# A nanobody against a Listeria DUF5082 protein

The target was a DUF5082 domain-containing protein from Listeria, and the sequence used may cover just one domain. The site was a helical surface where glutamines and serines lay beside aliphatic side chains, with charged residues nearby.

Target sequence: MDEQMKKQQKSIYESKKRRLNAKSSTCGSCIADLKKAHTNLEAKIRDWETHKSKVYTGITGEIFVQNVFEGVVARELSKEFPESVKVMDDNITKAKEICNEVNQQIQSLQSLQSIINVDINSINNKIANL

Starting nanobody: EVQLVESGGGVVQPGGSLRLSCAASGFTFSNSIMYWYRQAAGIERELIASIIGNGVAFYVDSVKGRFTISRDNSENTMYLQMNSLRAEDTGLYYCARQEVSRGSFDSYDPEDNLYWGQGTLVTVSS

All structures here were computed, and every verdict on binding is a prediction from a modeled interface, not a measurement. Residues are numbered sequentially along each chain, without an antibody scheme.

At the start, the nanobody's framework residues Leu47 and Val60 lay against target Ile115 and Val118, and its Asp61 formed a salt bridge with target Lys16. CDR1 met target Gln107, CDR2 covered the stretch from Ser108 to Ile115, and CDR3 reached Lys35. Each mutant was made from the best design so far, the parent, and compared with it.

## CDR2 and CDR3 on the helical face

The first mutant, S50R/Y108N, scored below the parent. In CDR2, Ser50 had hydrogen-bonded to target Ser111, while Tyr108 in CDR3 had only grazed target Gln110. The mutant could not be placed reliably on the target. Arginine may have been too long for the serine's space, but neither edit was tested alone.

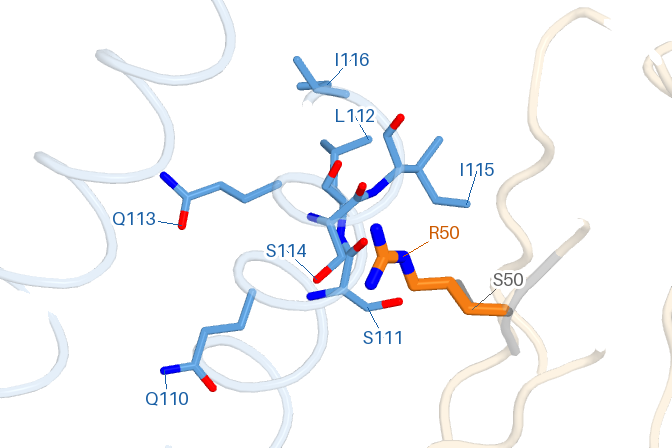
S50R overlaid on the parent's pose near target Ser111 and Ile115, with the old side chain gray, the new one orange and target residues blue. Only one of the repeated predictions is pictured each time, with dashes for its possible hydrogen bonds; some don't hold up in repeat predictions, and the text doesn't count them.

F58A/R102Y was predicted to weaken binding. Phe58 in CDR2 had rested against target Ser108, Ser111, Leu112 and Ile115, whereas Arg102 in CDR3 had no lasting contact. No dependable pose emerged, so the loss of the ring's packing was only a plausible cause.

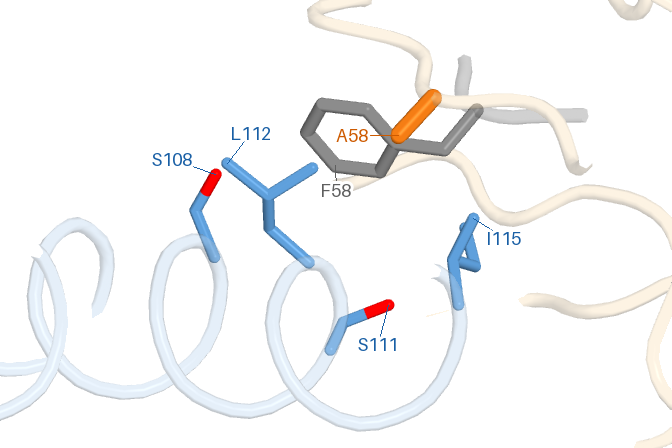
F58A beside target Ser108, Ser111, Leu112 and Ile115.

I52Q/F58W also scored below the parent. It made CDR2's Ile52, which had leaned on target Ser108, polar, and it enlarged the ring at binder position 58. Either could have disturbed the fit, and the new contacts remained uncertain.

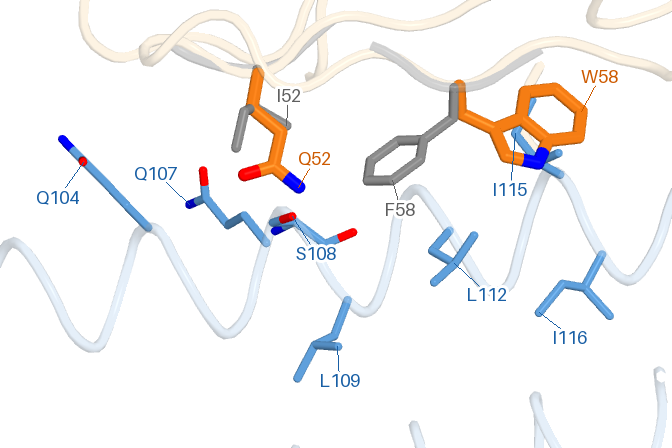
I52Q/F58W overlaid on the parent's pose, along target Gln104, Ser108, Leu112 and Ile115.

F105L, in CDR3, was predicted to impair binding. Phe105 had packed against target Lys35, Ile106 and Gln110, with a backbone hydrogen bond to Lys35. Leucine kept the hydrophobic character without the flat ring, but gave no trustworthy pose from which to read a cause.

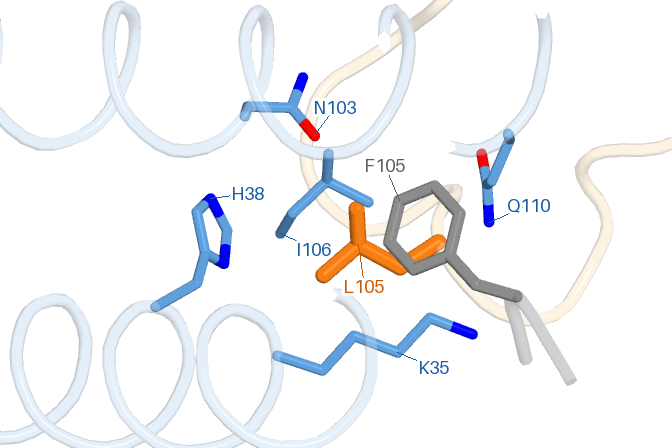
F105L among target Lys35, His38, Ile106 and Gln110.

With I52Y, the design scored below the parent. The isoleucine had sat against target Ser108, and the tyrosine mutant had no clear placement. A compact aliphatic side chain may have suited this close approach to the helix better than a large ring.

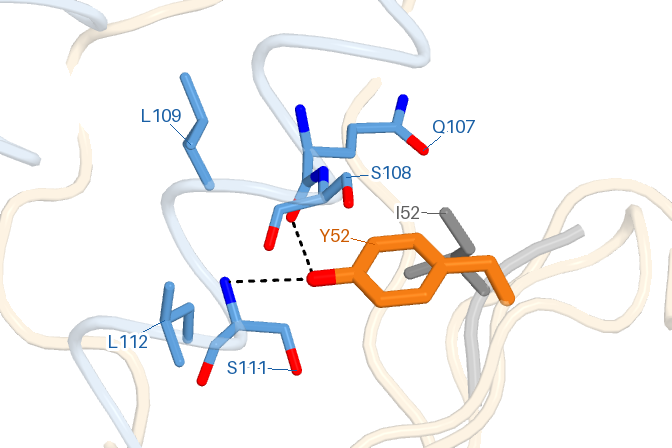
I52Y near target Gln107, Ser108 and Ser111.

F58H was predicted to improve binding and became the parent. Where phenylalanine had only packed, the binder's His58 hydrogen-bonded to target Ser108 while still lying against Leu112. An imidazole offers both a flat face and polar nitrogens, which probably suited a patch with a hydroxyl beside a leucine. Elsewhere, binder Phe105 gained contact with target His38.

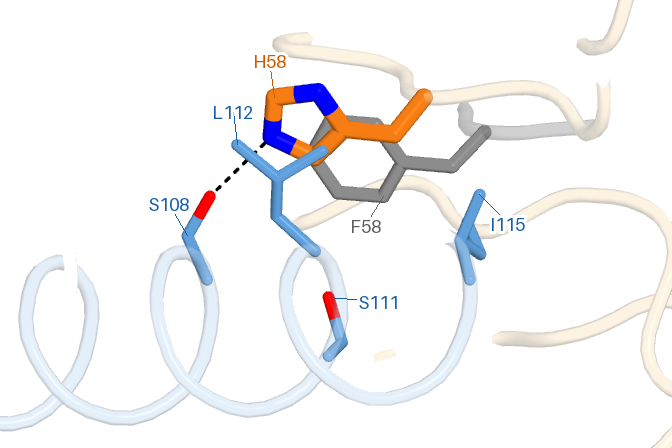
F58H facing target Ser108, Ser111, Leu112 and Ile115.

S50V/F105L scored far below this new parent. The edits removed the hydroxyl that had bonded to target Ser111 and the ring that had rested on target Lys35, His38 and Ile106. With no reliable model of the complex, the loss could not be assigned to either.

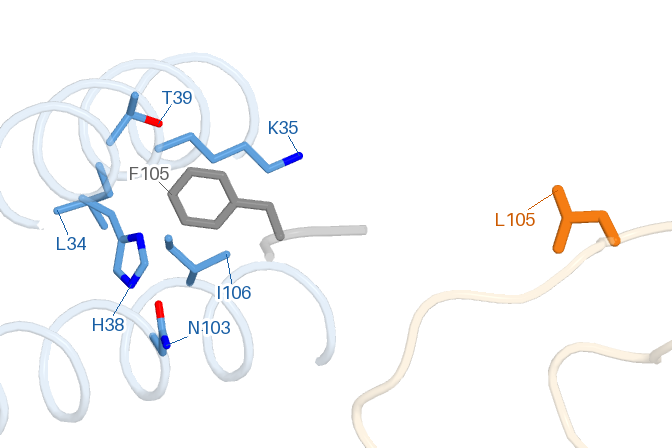
F105L overlaid on the parent's pose, near target Lys35, His38 and Ile106.

## The loops around target Gln107 and Ser108

V100N/Y108Q, both in CDR3, scored about level with the parent and was not kept. Binder position 100 brushed target Gln107 before and after. The packing of binder Tyr108 on that glutamine disappeared, while binder Pro110 came to rest on target Ser114, perhaps in compensation.

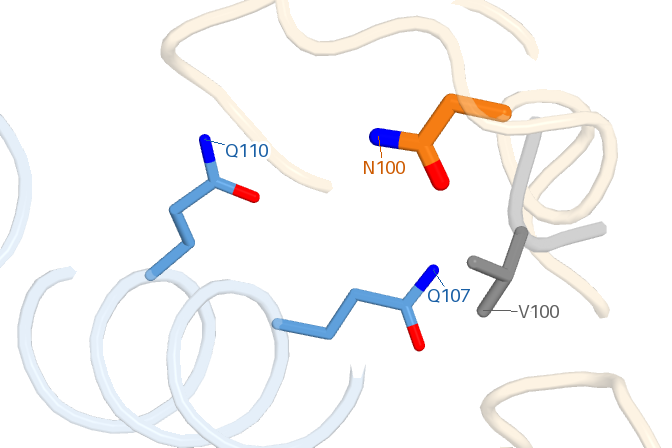
V100N near target Gln107 and Gln110, with the parent overlaid on the mutant's pose.

E99D left predicted binding about unchanged, and the parent stayed. Glu99 in CDR3 had scarcely reached target Gln107, and the shorter aspartate made no stable contact. The charge was preserved, and there was apparently little to lose.

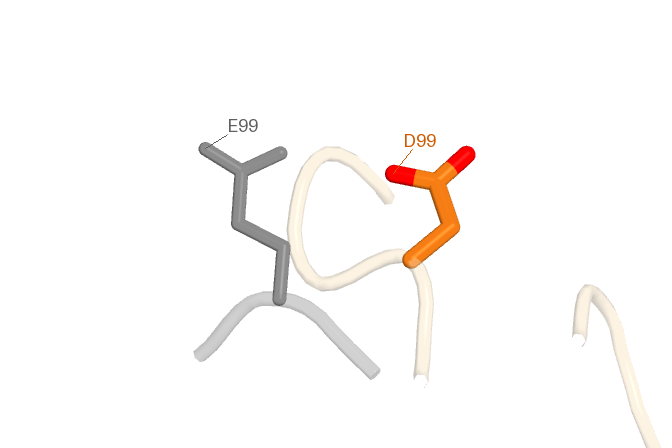
E99D with the parent overlaid on the mutant's pose and no target residue close enough to draw.

H58A was predicted to weaken binding. The hydrogen bond to target Ser108 vanished, and packing on Leu112 dwindled to a light touch on Leu112 and Ile115. This single edit supported the idea that histidine made useful contacts of its own, beyond being smaller than phenylalanine.

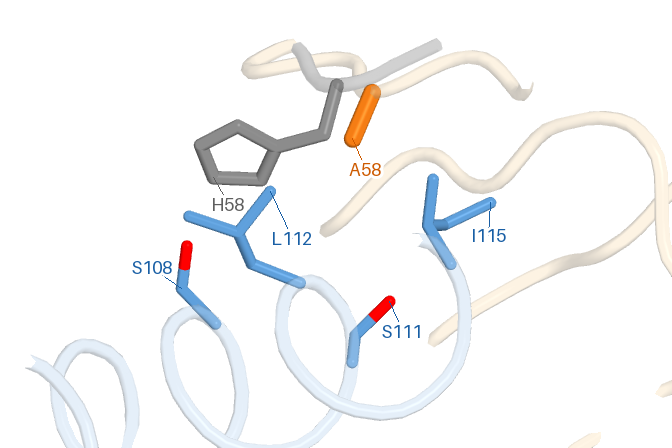
H58A opposite target Ser108, Ser111, Leu112 and Ile115.

F105N scored about the same as the parent, which was retained. The binder's ring had packed against target Lys35, His38 and Ile106, whereas asparagine merely skimmed Lys35 and Gln110. The contacts did not explain this tolerance, a reminder that a well-packed residue need not be essential.

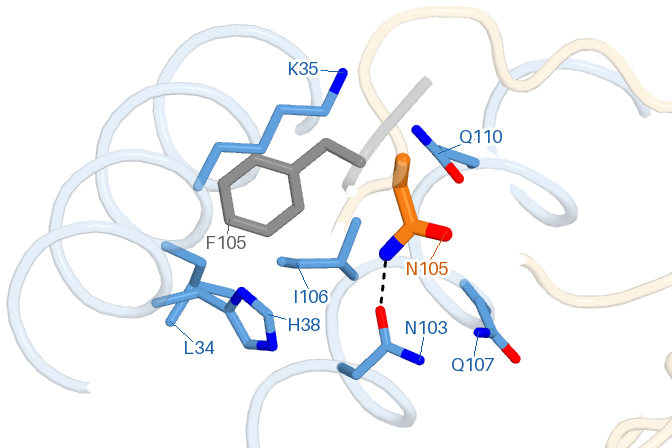
F105N among target Lys35, His38, Ile106 and Gln110.

I33H, in CDR1, was predicted to impair binding severely. Ile33 had lain against target Gln107, and with histidine there the nanobody had no convincing pose. Glutamine's methylene groups can support hydrophobic packing, which a wider, polar ring may have disrupted.

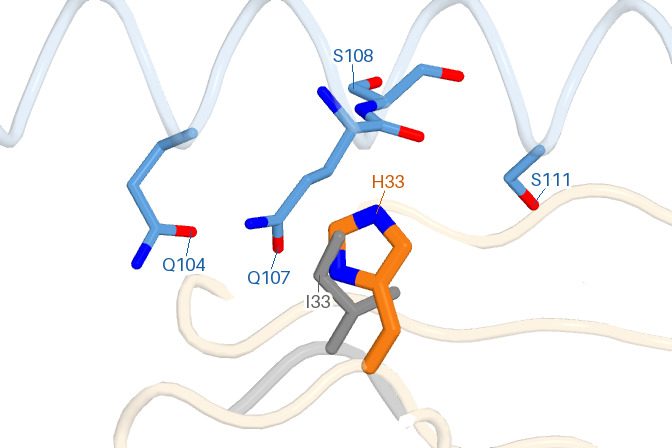
I33H beside target Gln104, Gln107, Ser108 and Ser111.

S30R/Y108V made little difference to predicted binding and was set aside. Ser30 in CDR1 had just reached target Gln104, and arginine found no steady partner. In CDR3, valine exchanged tyrosine's packing on target Gln107 for a faint contact with Gln110, again suggesting that this tyrosine was dispensable.

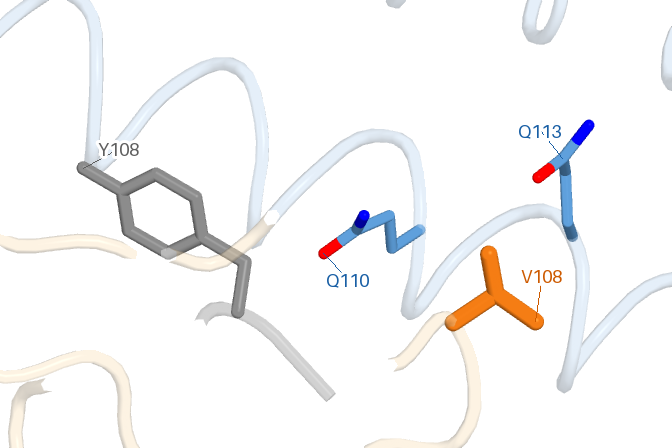
Y108V near target Gln110 and Gln113, with the parent overlaid on the mutant's pose.

## Target Ser111 and the edges of the site

N31D/S50V scored far above the parent, and both edits were carried forward. In CDR1, Asn31 had grazed target Gln104, and aspartate made no lasting contact. In CDR2, Val50 gave up serine's hydrogen bond to target Ser111 and instead packed against Ser111 and Ile115. A small branched side chain plausibly extended the hydrophobic patch made by the framework, but valine was never tested alone and could not take sole credit.

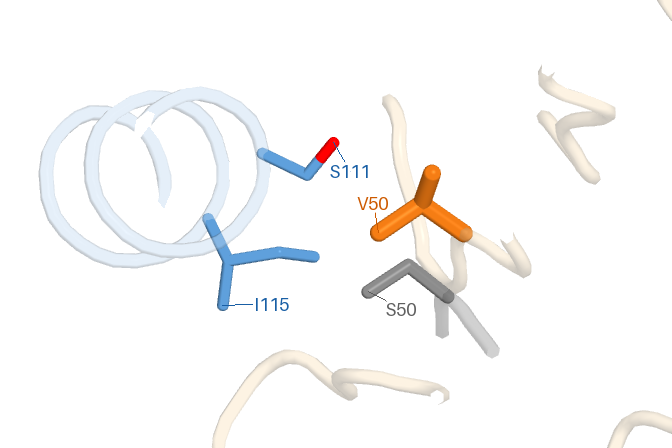
S50V facing target Ser111 and Ile115.

Y59R/F105Y was predicted to weaken binding greatly. The pose shifted, and CDR2 position 59 lost its light contact with target Ile115. Binder Tyr105 kept the packing on target Lys35 and His38 and the backbone hydrogen bond to Gln110, but lost the bond to Lys35 and the packing on Asn103 and Ile106. Either the new charge or the added hydroxyl might have displaced the nanobody.

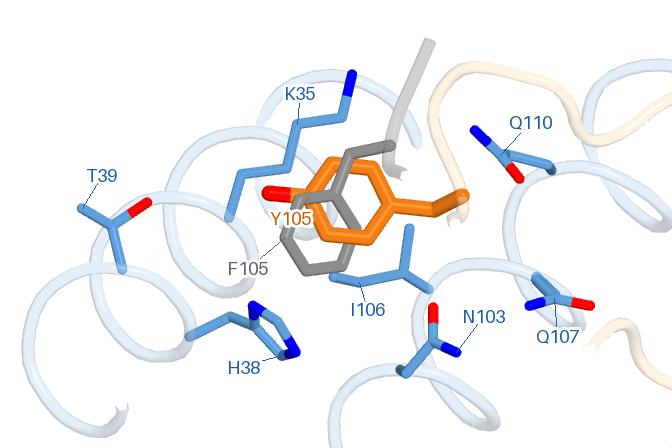
F105Y among target Lys35, His38, Asn103, Ile106 and Gln110.

F105L, made on the current parent, scored about level with it and was not adopted. The ring's broad contacts shrank to a glancing one with target Lys35, at no evident cost. This mutant differed from the poorly scoring S50V/F105L mutant only by N31D. The binder's Asp31 therefore seemed to matter, at least in that setting, although its contacts did not show why.

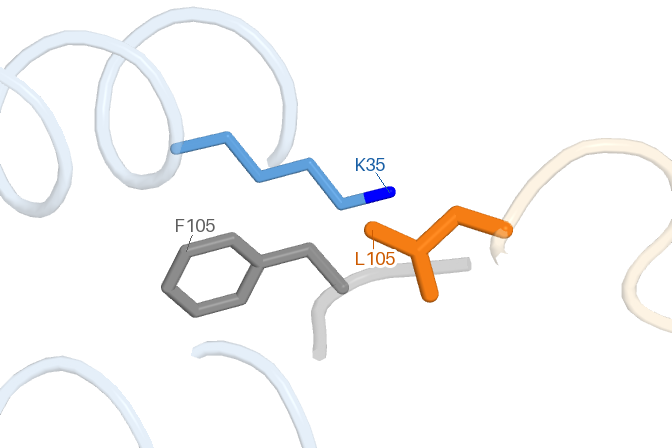
F105L near target Lys35, with the parent overlaid on the mutant's pose.

I52T/H58A scored far below the parent. Binder Ile52 had packed against target Gln104, Gln107 and Ser108, while His58 had hydrogen-bonded to both the side chain and backbone of that serine. No reliable pose remained. Shrinking both residues probably stripped CDR2 of much of its hold, though threonine's share was not isolated.

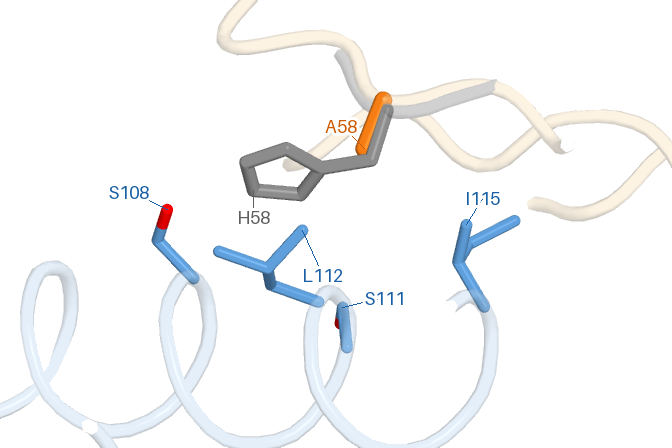
H58A overlaid on the parent's pose, beside target Ser108, Ser111, Leu112 and Ile115.

P110S was predicted to impair binding. Pro110 in CDR3 had only brushed target Ser114, and serine made no steady contact, while binder Phe105 lost its packing on target Asn103. Proline restricts the backbone, so it may have helped to hold the loop in shape.

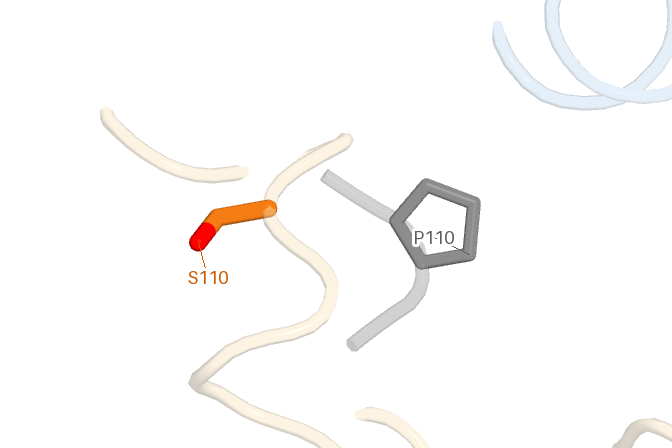
P110S with the parent overlaid on the mutant's pose and no target residue near enough to show.

## The whole interface

The best design carried N31D/S50V/F58H and scored far above the starting nanobody, with moderate confidence in its modeled interface.

Final nanobody: EVQLVESGGGVVQPGGSLRLSCAASGFTFSDSIMYWYRQAAGIERELIAVIIGNGVAHYVDSVKGRFTISRDNSENTMYLQMNSLRAEDTGLYYCARQEVSRGSFDSYDPEDNLYWGQGTLVTVSS

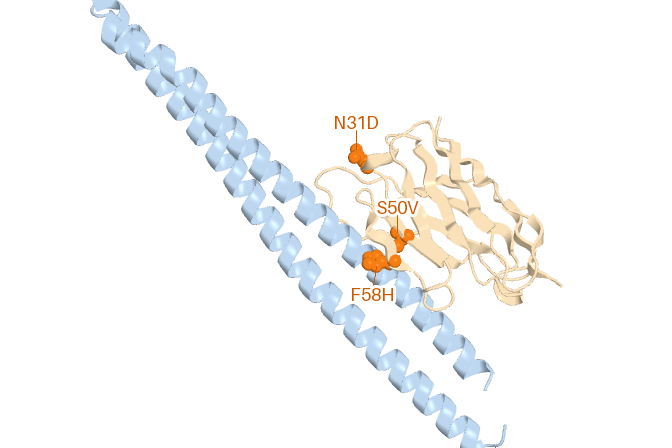
The final complex, with the target pale blue, the binder pale orange and the N31D/S50V/F58H side chains as orange spheres.

The predictions favored a binder fitted closely to the target helix from Gln104 to Asp119. That meant compact aliphatic side chains at binder positions 33 and 52, against target Gln107 and Ser108, and a hydrogen-bonding ring, histidine, at binder position 58. Binder Val50, facing target Ser111 and Ile115, was favored in company with Asp31. The framework's Leu47, Val60 and Asp61 held the far end of this stretch, although no edit tested them.

In CDR3, the predictions favored keeping Pro110, tolerated the edits tried at positions 99 and 100, and accepted glutamine or valine at 108. Phe105 made broad contacts, but its replaceability depended on the rest of the binder. The changes to avoid, by these predictions, were histidine at binder position 33, tyrosine at 52 and alanine at 58, and, less certainly because they came in pairs, polar replacements at 52, arginine at 50 or 59, and tyrosine at 105.